Student: The target is the RQC P-site tRNA stabilizing factor from Bacillota: MRLDKYLKTARILKRRTVSKELADQQRVYVNGKVAKPSTDVKIGDEIRVLFGYRELSVRVLMLQKQVNKNDAALMFEVLEEKIIKKDAPNNG

The starting binder is a nanobody: QVQLVETGGGLVQPGGSLRLSCTASGFTFSDYAMNWVRQAPGKGLEWLSGISSSGGITYYVDSVKGRFTISRDNAKNTLYLQMNSLQPDDTAVYFCARLGLGEDGGYYKEIYWGQGTQVTVSS

This is the structural model for those sequences.
């Protein structure tokens, strides 16, 4: 399955946003390699997405071409999520 | 406000069984796929099982296939994990999780978690 379709179907990124992010060449990785919109995605692949101040790493679980919004979470497992921002100390 | 509460953890011997429950409130439970996720001491998160909103589709990672069963009761707003043949490597905090979608177009924003329930498999 094309990476751009997968990210849209899994509700990770909009297809138009995927094209912009992949043109920036350092925002989406498949198995550690910079990816293109046409990159082929397989079950078990690891996808890392940087969007704004967040980084999300997922493993592909499902490659269905149409999934209801409510069931999109079945398409991937989350490997890691982190916030990439300038930190202020927590002075609680 | 979305709330998820996990219960049913405890100390069991190797080969034992536990049934975890996750009670949901603050959203229409029957509208969402759910997952069980665990975190072993000093390790990252492992998304071990998932179930569709209707319960008709399930997923398991290989390490738990045949031993763990995910299920849901949409009338009771409750998610379950039946864990059989427990091994020391199953020792972890277990969380139920729901995907949080943004209001603009319904794309990934966050993940809602419960507080977790501790499962310890030890002699």
């Amino acid at each position: 399955m094309r990476l751009d379709k997968y990210l849209k179907t899994a509700r990770i990124l909009k297809r138009r946003t995927v094209s912009k992010e992949l043109a920036d060449q350092q925002r989406v990785y498949v198995n550690g390699k910079v990816a293109k919109p046409s990159t082929d995605v397989k079950i078990g692949d690891e996808i890392r997405v940087l969007f704004g101040y967040r980084e999300l790493s997922v493993r592909v679980l499902m490659l269905q071409k149409q999934v209801n919004k409510n069931d999109a979470a079945l398409m991937f497992e989350v490997l890691e999520e982190k916030i990439i921002k300038k930190d202020a100390p927590n002075n609680g | 406000q979305v709330q998820l509460v996990e219960t049913g953890g405890g100390l069991v011997q190797p080969g034992g069984s536990l049934r975890l429950s996750c009670t949901a409130s603050g959203f229409t439970f029957s509208d969402y796929a759910m997952n069980w996720v665990r975190q072993a001491p000093g390790k990252g998160l492992e998304w071990l099982s998932g179930i569709s909103s209707s319960g008709g589709i399930t997923y398991y990672v290989d390490s738990v296939k045949g031993r763990f069963t995910i299920s849901r009761d949409n009338a009771k707003n409750t998610l379950y994990l039946q864990m059989n043949s427990l091994q020391p490597d199953d020792t972890a905090v277990y969380f139920c999780a729901r995907l949080g979608l943004g209001e603009d177009g319904g794309y990934y924003k966050e993940i809602y978690w419960g507080q977790g329930t501790q499962v310890t498999v030890s002699s």

How does it sit, numbering each chain sequentially rather than by an antibody scheme?

Tutor: All structures and outcomes here are computed, not measured. The binder's CDR1 and CDR2 loops meet target N70, D71 and L74, while framework W47 rests against target E77 and V78. CDR3 covers target A73 and F76 and reaches the loop from R11 to K14.

Student: The first trial makes L99P and G106P in CDR3. L99 touches target A73 and F76, and G106's backbone hydrogen-bonds to R11. True or false: variant and start bind about equally?

Tutor: False; the variant is predicted to bind worse, and has no reliable pose. Proline restricts the backbone and may distort the loop, but neither edit can be blamed alone.

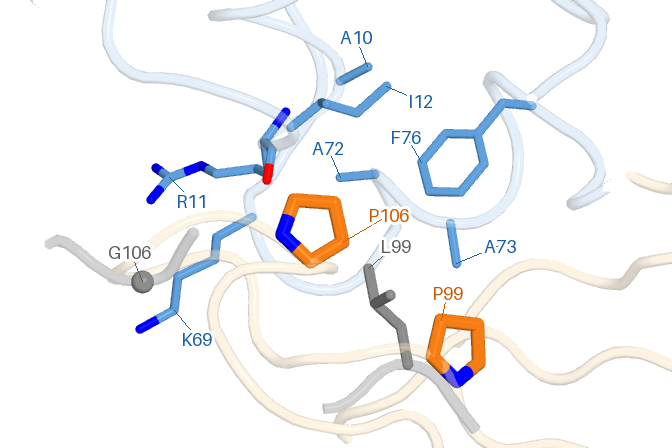
G106P and L99P overlaid on the earlier pose near target R11, A73 and F76, with old side chains gray, new ones orange and target residues blue. The close-ups each come from a single predicted structure, whose polar contacts are dashed; the text follows the consensus of the predictions, so the two can differ.

Student: Binder L101, in CDR3, lies against target K69. Does L101I favour binding or disfavour it?

Tutor: The prediction disfavours it. Its placement is uncertain, so contacts offer no explanation, though branching next to the backbone may suit this position poorly.

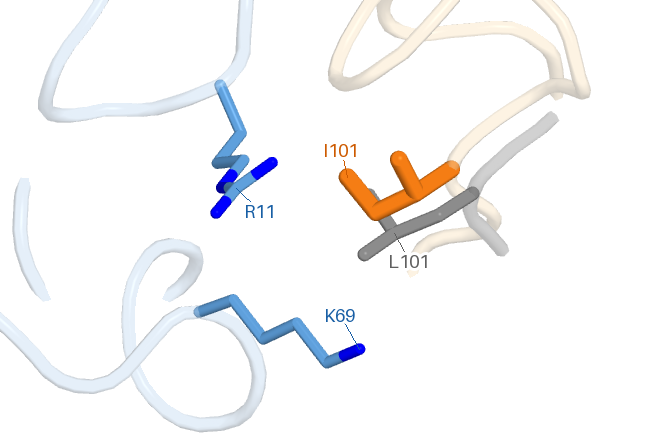
L101I beside target R11 and K69.

Student: Next come N35I, S53H and G106E. N35 in CDR1 grazes target A73, S53 in CDR2 hydrogen-bonds to D71, and G106 bonds to R11. Describe how this variant compares with the start.

Tutor: It is predicted to bind more tightly, so all three edits carry forward. In a shifted pose, H53 keeps the D71 bonds and packs against target N68, N70 and D71. I35 only brushes L74, and E106 has no stable partner. Histidine's broader surface may help, although this trial doesn't isolate it.

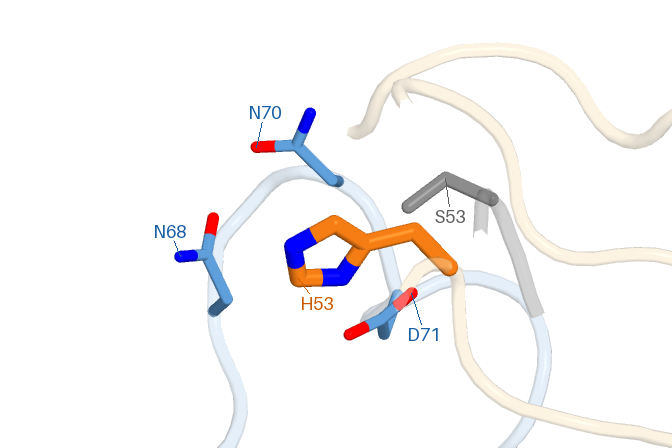
S53H among target N68, N70 and D71.

Student: Binder L101 now rests on target N70. Is L101F predicted to improve on the best design so far?

Tutor: Yes, a predicted improvement, and it stays. The pose moves again, and F101 contacts target R11, A72, A73 and F76, while binder A33 regains a backbone bond with N70. The aromatic ring probably fills this largely nonpolar patch better than leucine.

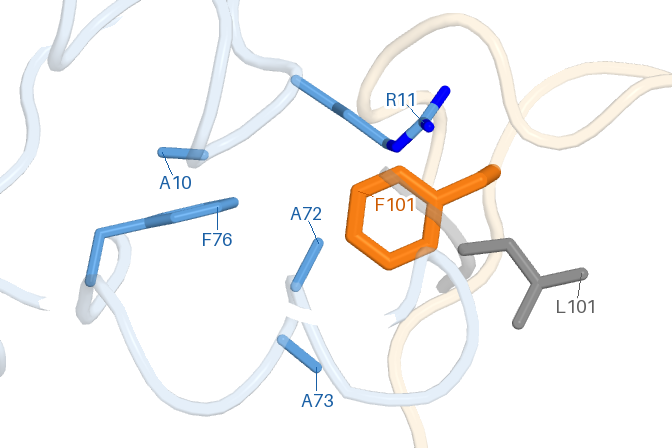
L101F near target R11, A72, A73 and F76, with the old binder overlaid on the new pose.

Student: In CDR2, S52 skims target D71 and L74, and H53 holds N70 and D71. Should I prioritize S52Y with H53F?

Tutor: No, deprioritize it; predicted binding falls sharply, with no dependable pose. Phenylalanine cannot make histidine's side-chain hydrogen bond, and tyrosine may crowd its neighbours.

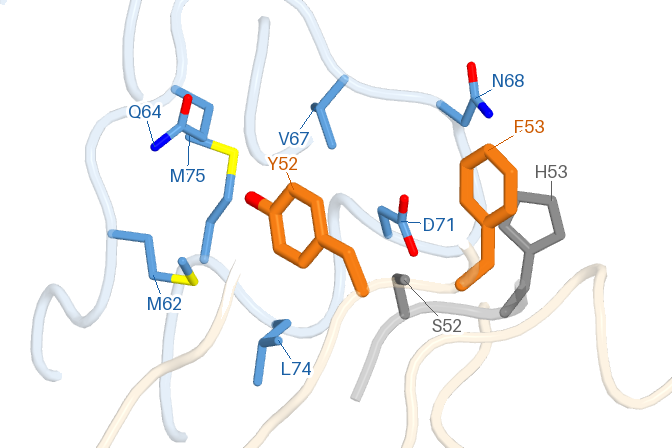
S52Y and H53F near target N68, D71 and L74.

Student: Now Y32S, L99W and Y107E. Binder Y32 grazes target N70, L99 touches A73 and F76, and Y107 lies on L13 and K14. True or false: this binds about as well as the best design so far?

Tutor: False; it is predicted to bind far worse. W99 reaches target V78 and E107 bonds to K14's backbone, but binder F101 loses F76, and Y108 and I111 lose V78. Bulky tryptophan may displace its neighbours, though the other edits could contribute.

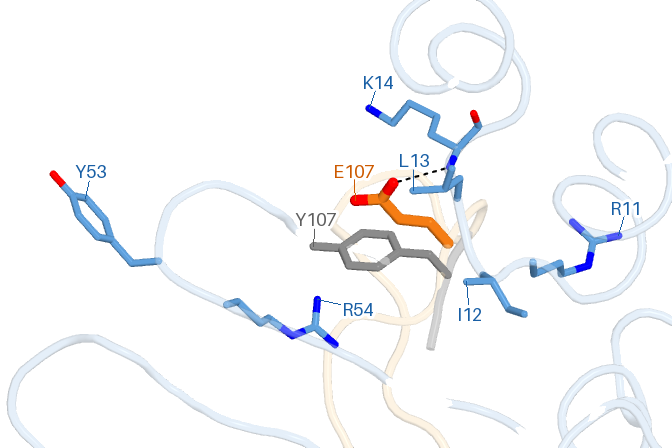
Y107E beside target L13 and K14.

Student: Binder D31 brushes target N70, A33 bonds with N70 and touches L74, and H53 bonds to D71. Do D31N, A33H and H53M together favour binding?

Tutor: They strongly disfavour it in the prediction, and no trustworthy pose emerges. Histidine may be too large at 33, and methionine is a poor hydrogen-bond partner for target D71.

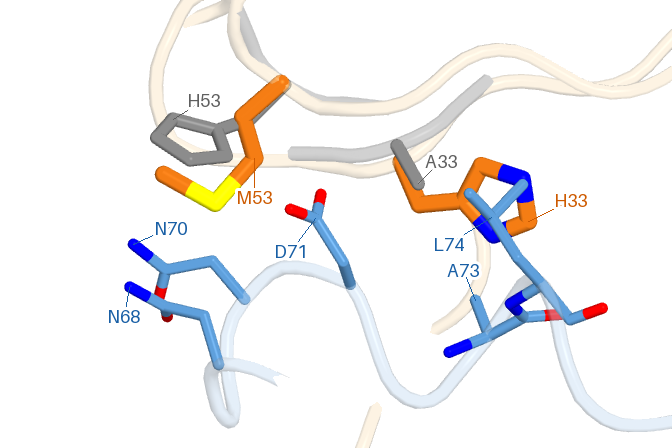
A33H and H53M overlaid on the earlier pose near target N70, D71 and L74.

Student: H53S alone restores serine where histidine meets target N70 and D71. How does it compare with the best design so far?

Tutor: It is expected to bind more weakly. Serine keeps the hydrogen bonds to D71 but loses the packing against N70 and D71. That suggests histidine contributes shape as well as polarity.

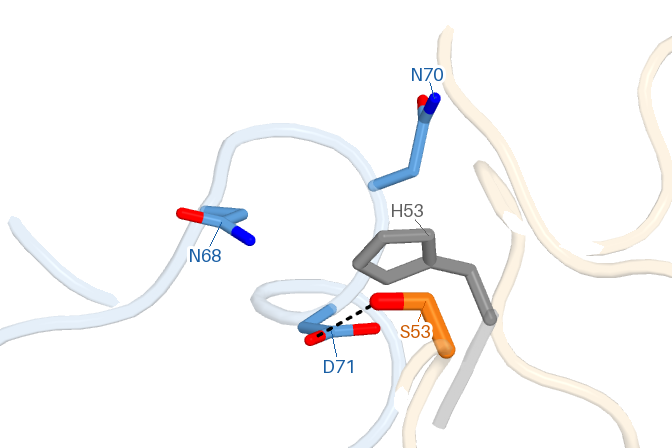
H53S beside target N68, N70 and D71.

Student: In CDR3, D104's backbone bonds to target K69, E106 skims R11, L13 and K14, and K109 grazes R54 and E81. Are D104T, E106A and K109R an improvement?

Tutor: No, a large predicted step backward. R109 forms a salt bridge with target E81, but T104 and A106 merely brush K14, and binder L99 loses F76. Removing two acidic residues near the target's lysines and arginines may cost more than the bridge repays.

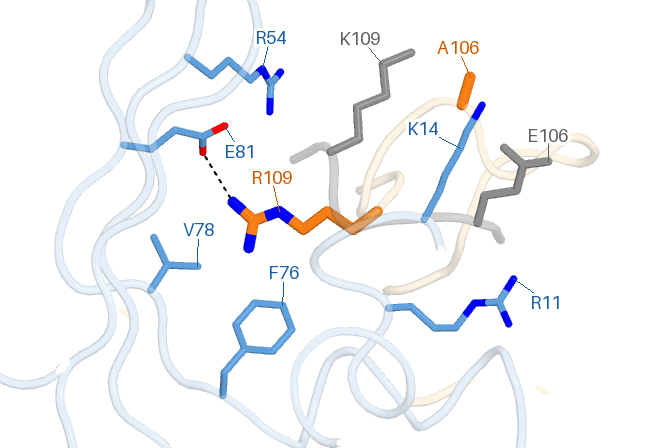
K109R and E106A near target R11, K14, R54 and E81.

Student: Should I prioritize H53R, F101V and E106P? H53 holds target N70 and D71, F101 covers the patch around A73, and E106 lightly meets the R11 loop.

Tutor: No; computed binding falls. R53 makes a salt bridge with target D71, but the pose shifts, V101 touches only N70, and P106 grazes I12. Losing the aromatic ring plausibly outweighs the new charge pair.

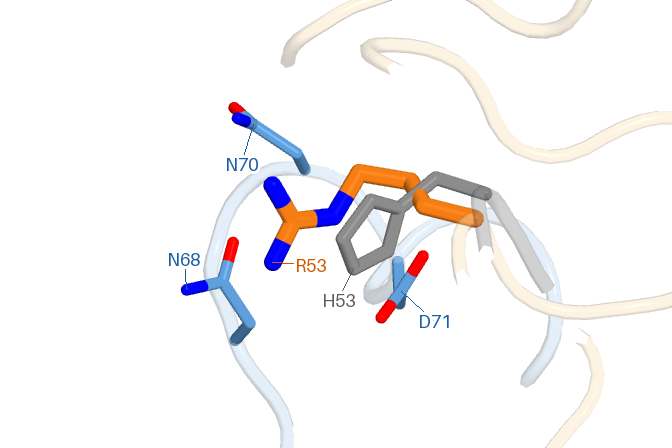
H53R beside target N68, N70 and D71.

Student: Next are A33V and Y107M. A33 meets target N70 and L74, and Y107 meets L13 and K14. True or false: binding stays about equal?

Tutor: False; it is modelled as far worse. V33 touches target D71 and L74 but lacks the N70 backbone bond, and M107 moves to I12. Either rearrangement could be responsible.

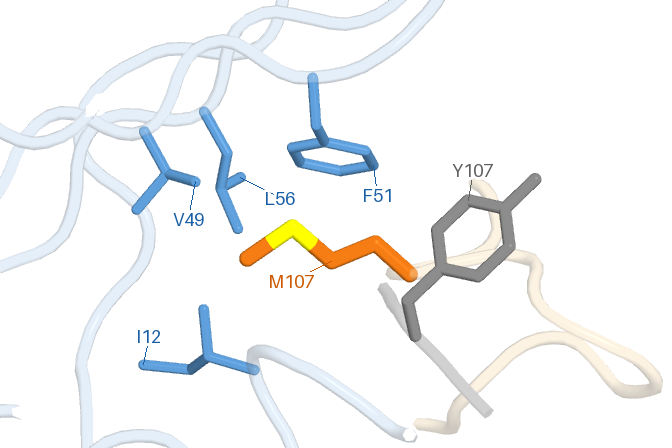
Y107M near target I12, F51 and L56, with the old binder overlaid on the new pose.

Student: With A33 still against target N70 and L74, and E106 skimming the R11 loop, do A33P and E106G favour binding or disfavour it?

Tutor: Neither, the prediction suggests, so they aren't adopted. The pose shifts, P33 nestles against target N70, D71 and L74, and G106 makes only glancing contacts. Compact proline's packing may offset the lost N70 backbone bond.

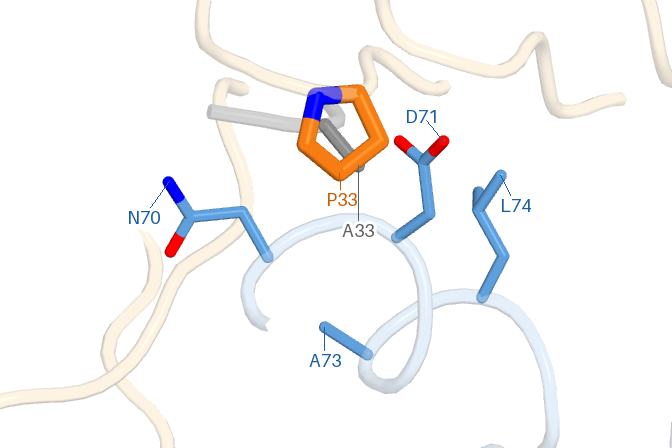
A33P among target N70, D71, A73 and L74.

Student: Describe how A33E compares, replacing that same alanine beside target N70 and L74.

Tutor: It is predicted to bind much more weakly than the best design so far, and cannot be placed reliably. Glutamate is probably too long here, and target D71 may repel it.

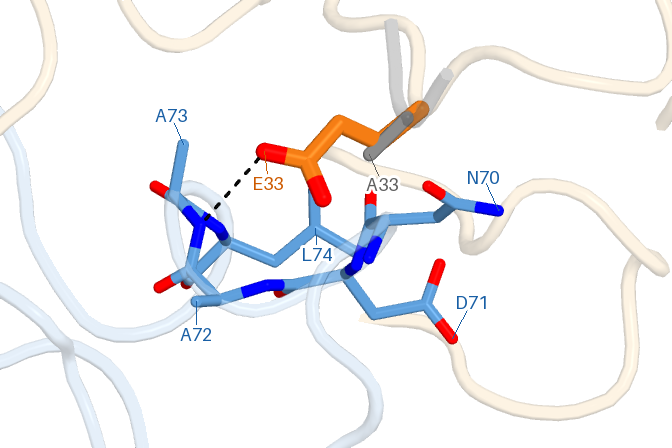
A33E near target N70, D71 and L74.

Student: F101 contacts target R11, A72, A73 and F76, while E106 just reaches the R11 loop. Is F101L with E106D an improvement?

Tutor: No, a predicted step backward. D106 rests on target K14, but L101 contacts only K69. Together with the earlier single edit, this supports a preference for the ring at 101.

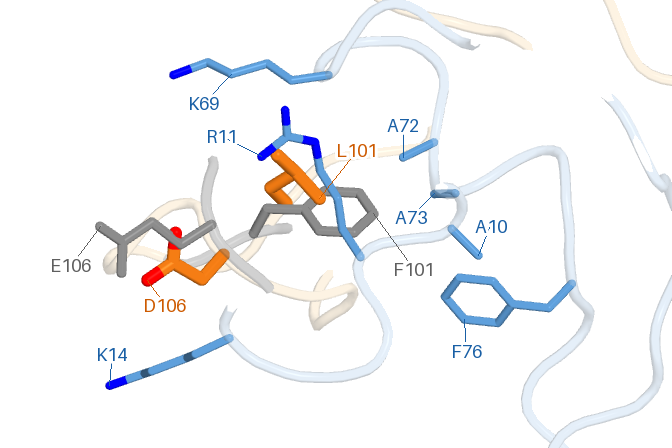
F101L and E106D near target R11, K14, K69 and F76.

Student: G105's backbone bonds to target R11, E106 skims that loop, and I111 touches V78. Should I prioritize G105S, E106D and I111L in CDR3?

Tutor: No; expected binding drops steeply. S105 loses the R11 bond, D106 makes only faint contacts, and L111 leaves V78. The loop may need glycine's flexibility or isoleucine's shape; this trial cannot separate them.

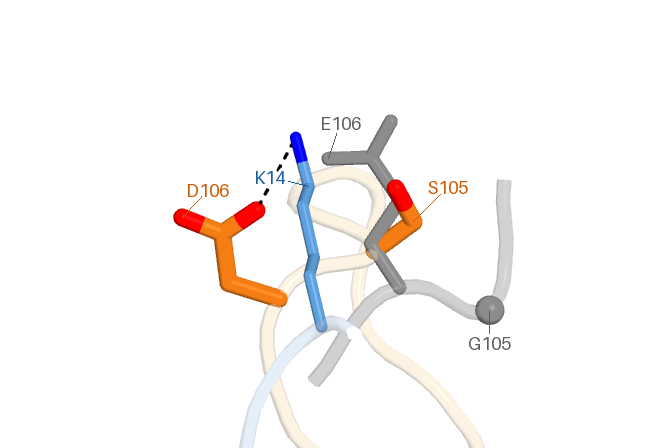
E106D and G105S near target K14, with the old binder overlaid on the new pose.

Student: Consider Y32N and Y59N. Y32 grazes target N70, and Y59 in CDR2 lies against L61 and L74. True or false: this and the best design so far bind about equally?

Tutor: False; the variant is predicted to bind better, and both edits stay. N32 still grazes N70, N59 only brushes L61, and binder W47 trades target V78 for L61. These contacts don't clearly explain the gain.

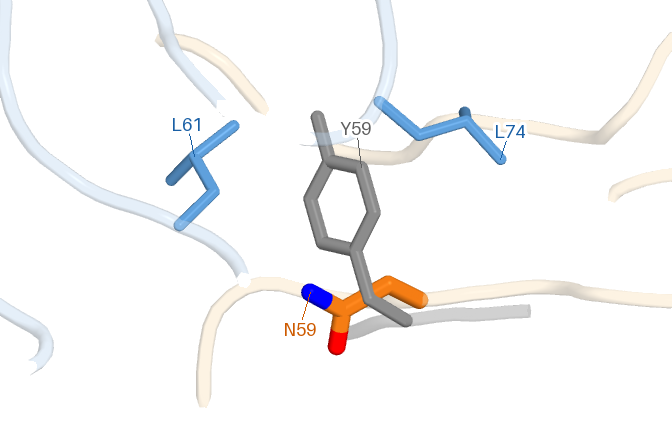
Y59N beside target L61 and L74.

Student: Which design is best overall?

Tutor: The one carrying Y32N, N35I, S53H, Y59N, L101F and G106E, which has a confidently modelled interface and is predicted to bind far better than the start: QVQLVETGGGLVQPGGSLRLSCTASGFTFSDNAMIWVRQAPGKGLEWLSGISHSGGITNYVDSVKGRFTISRDNAKNTLYLQMNSLQPDDTAVYFCARLGFGEDGEYYKEIYWGQGTQVTVSS

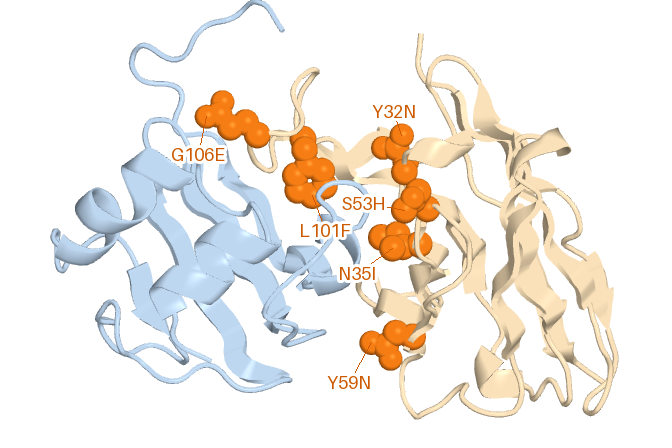
The final complex, with the target pale blue, the binder pale orange and side chains that differ from the start as orange spheres.

Student: So what does this target want from a binder?

Tutor: The predictions favour an aromatic ring at binder 101, against target R11, A72, A73 and F76, and histidine at 53, both packing and hydrogen-bonding at D71. Single edits support both choices. Position 33 seems to need something compact, such as alanine or perhaps proline.

Binder L99, Y107 and I111 supply hydrophobic contact with target F76, L13 and V78 respectively, though they change only alongside other edits. Binder W47, I57 and Y108 also carry the interface, but go untested.

The predictions argue against glutamate at 33 and, less directly, against extra bulk at 52 or 99 and stripping acidic residues from CDR3. A new salt bridge is no guarantee of improvement when the surrounding packing is lost.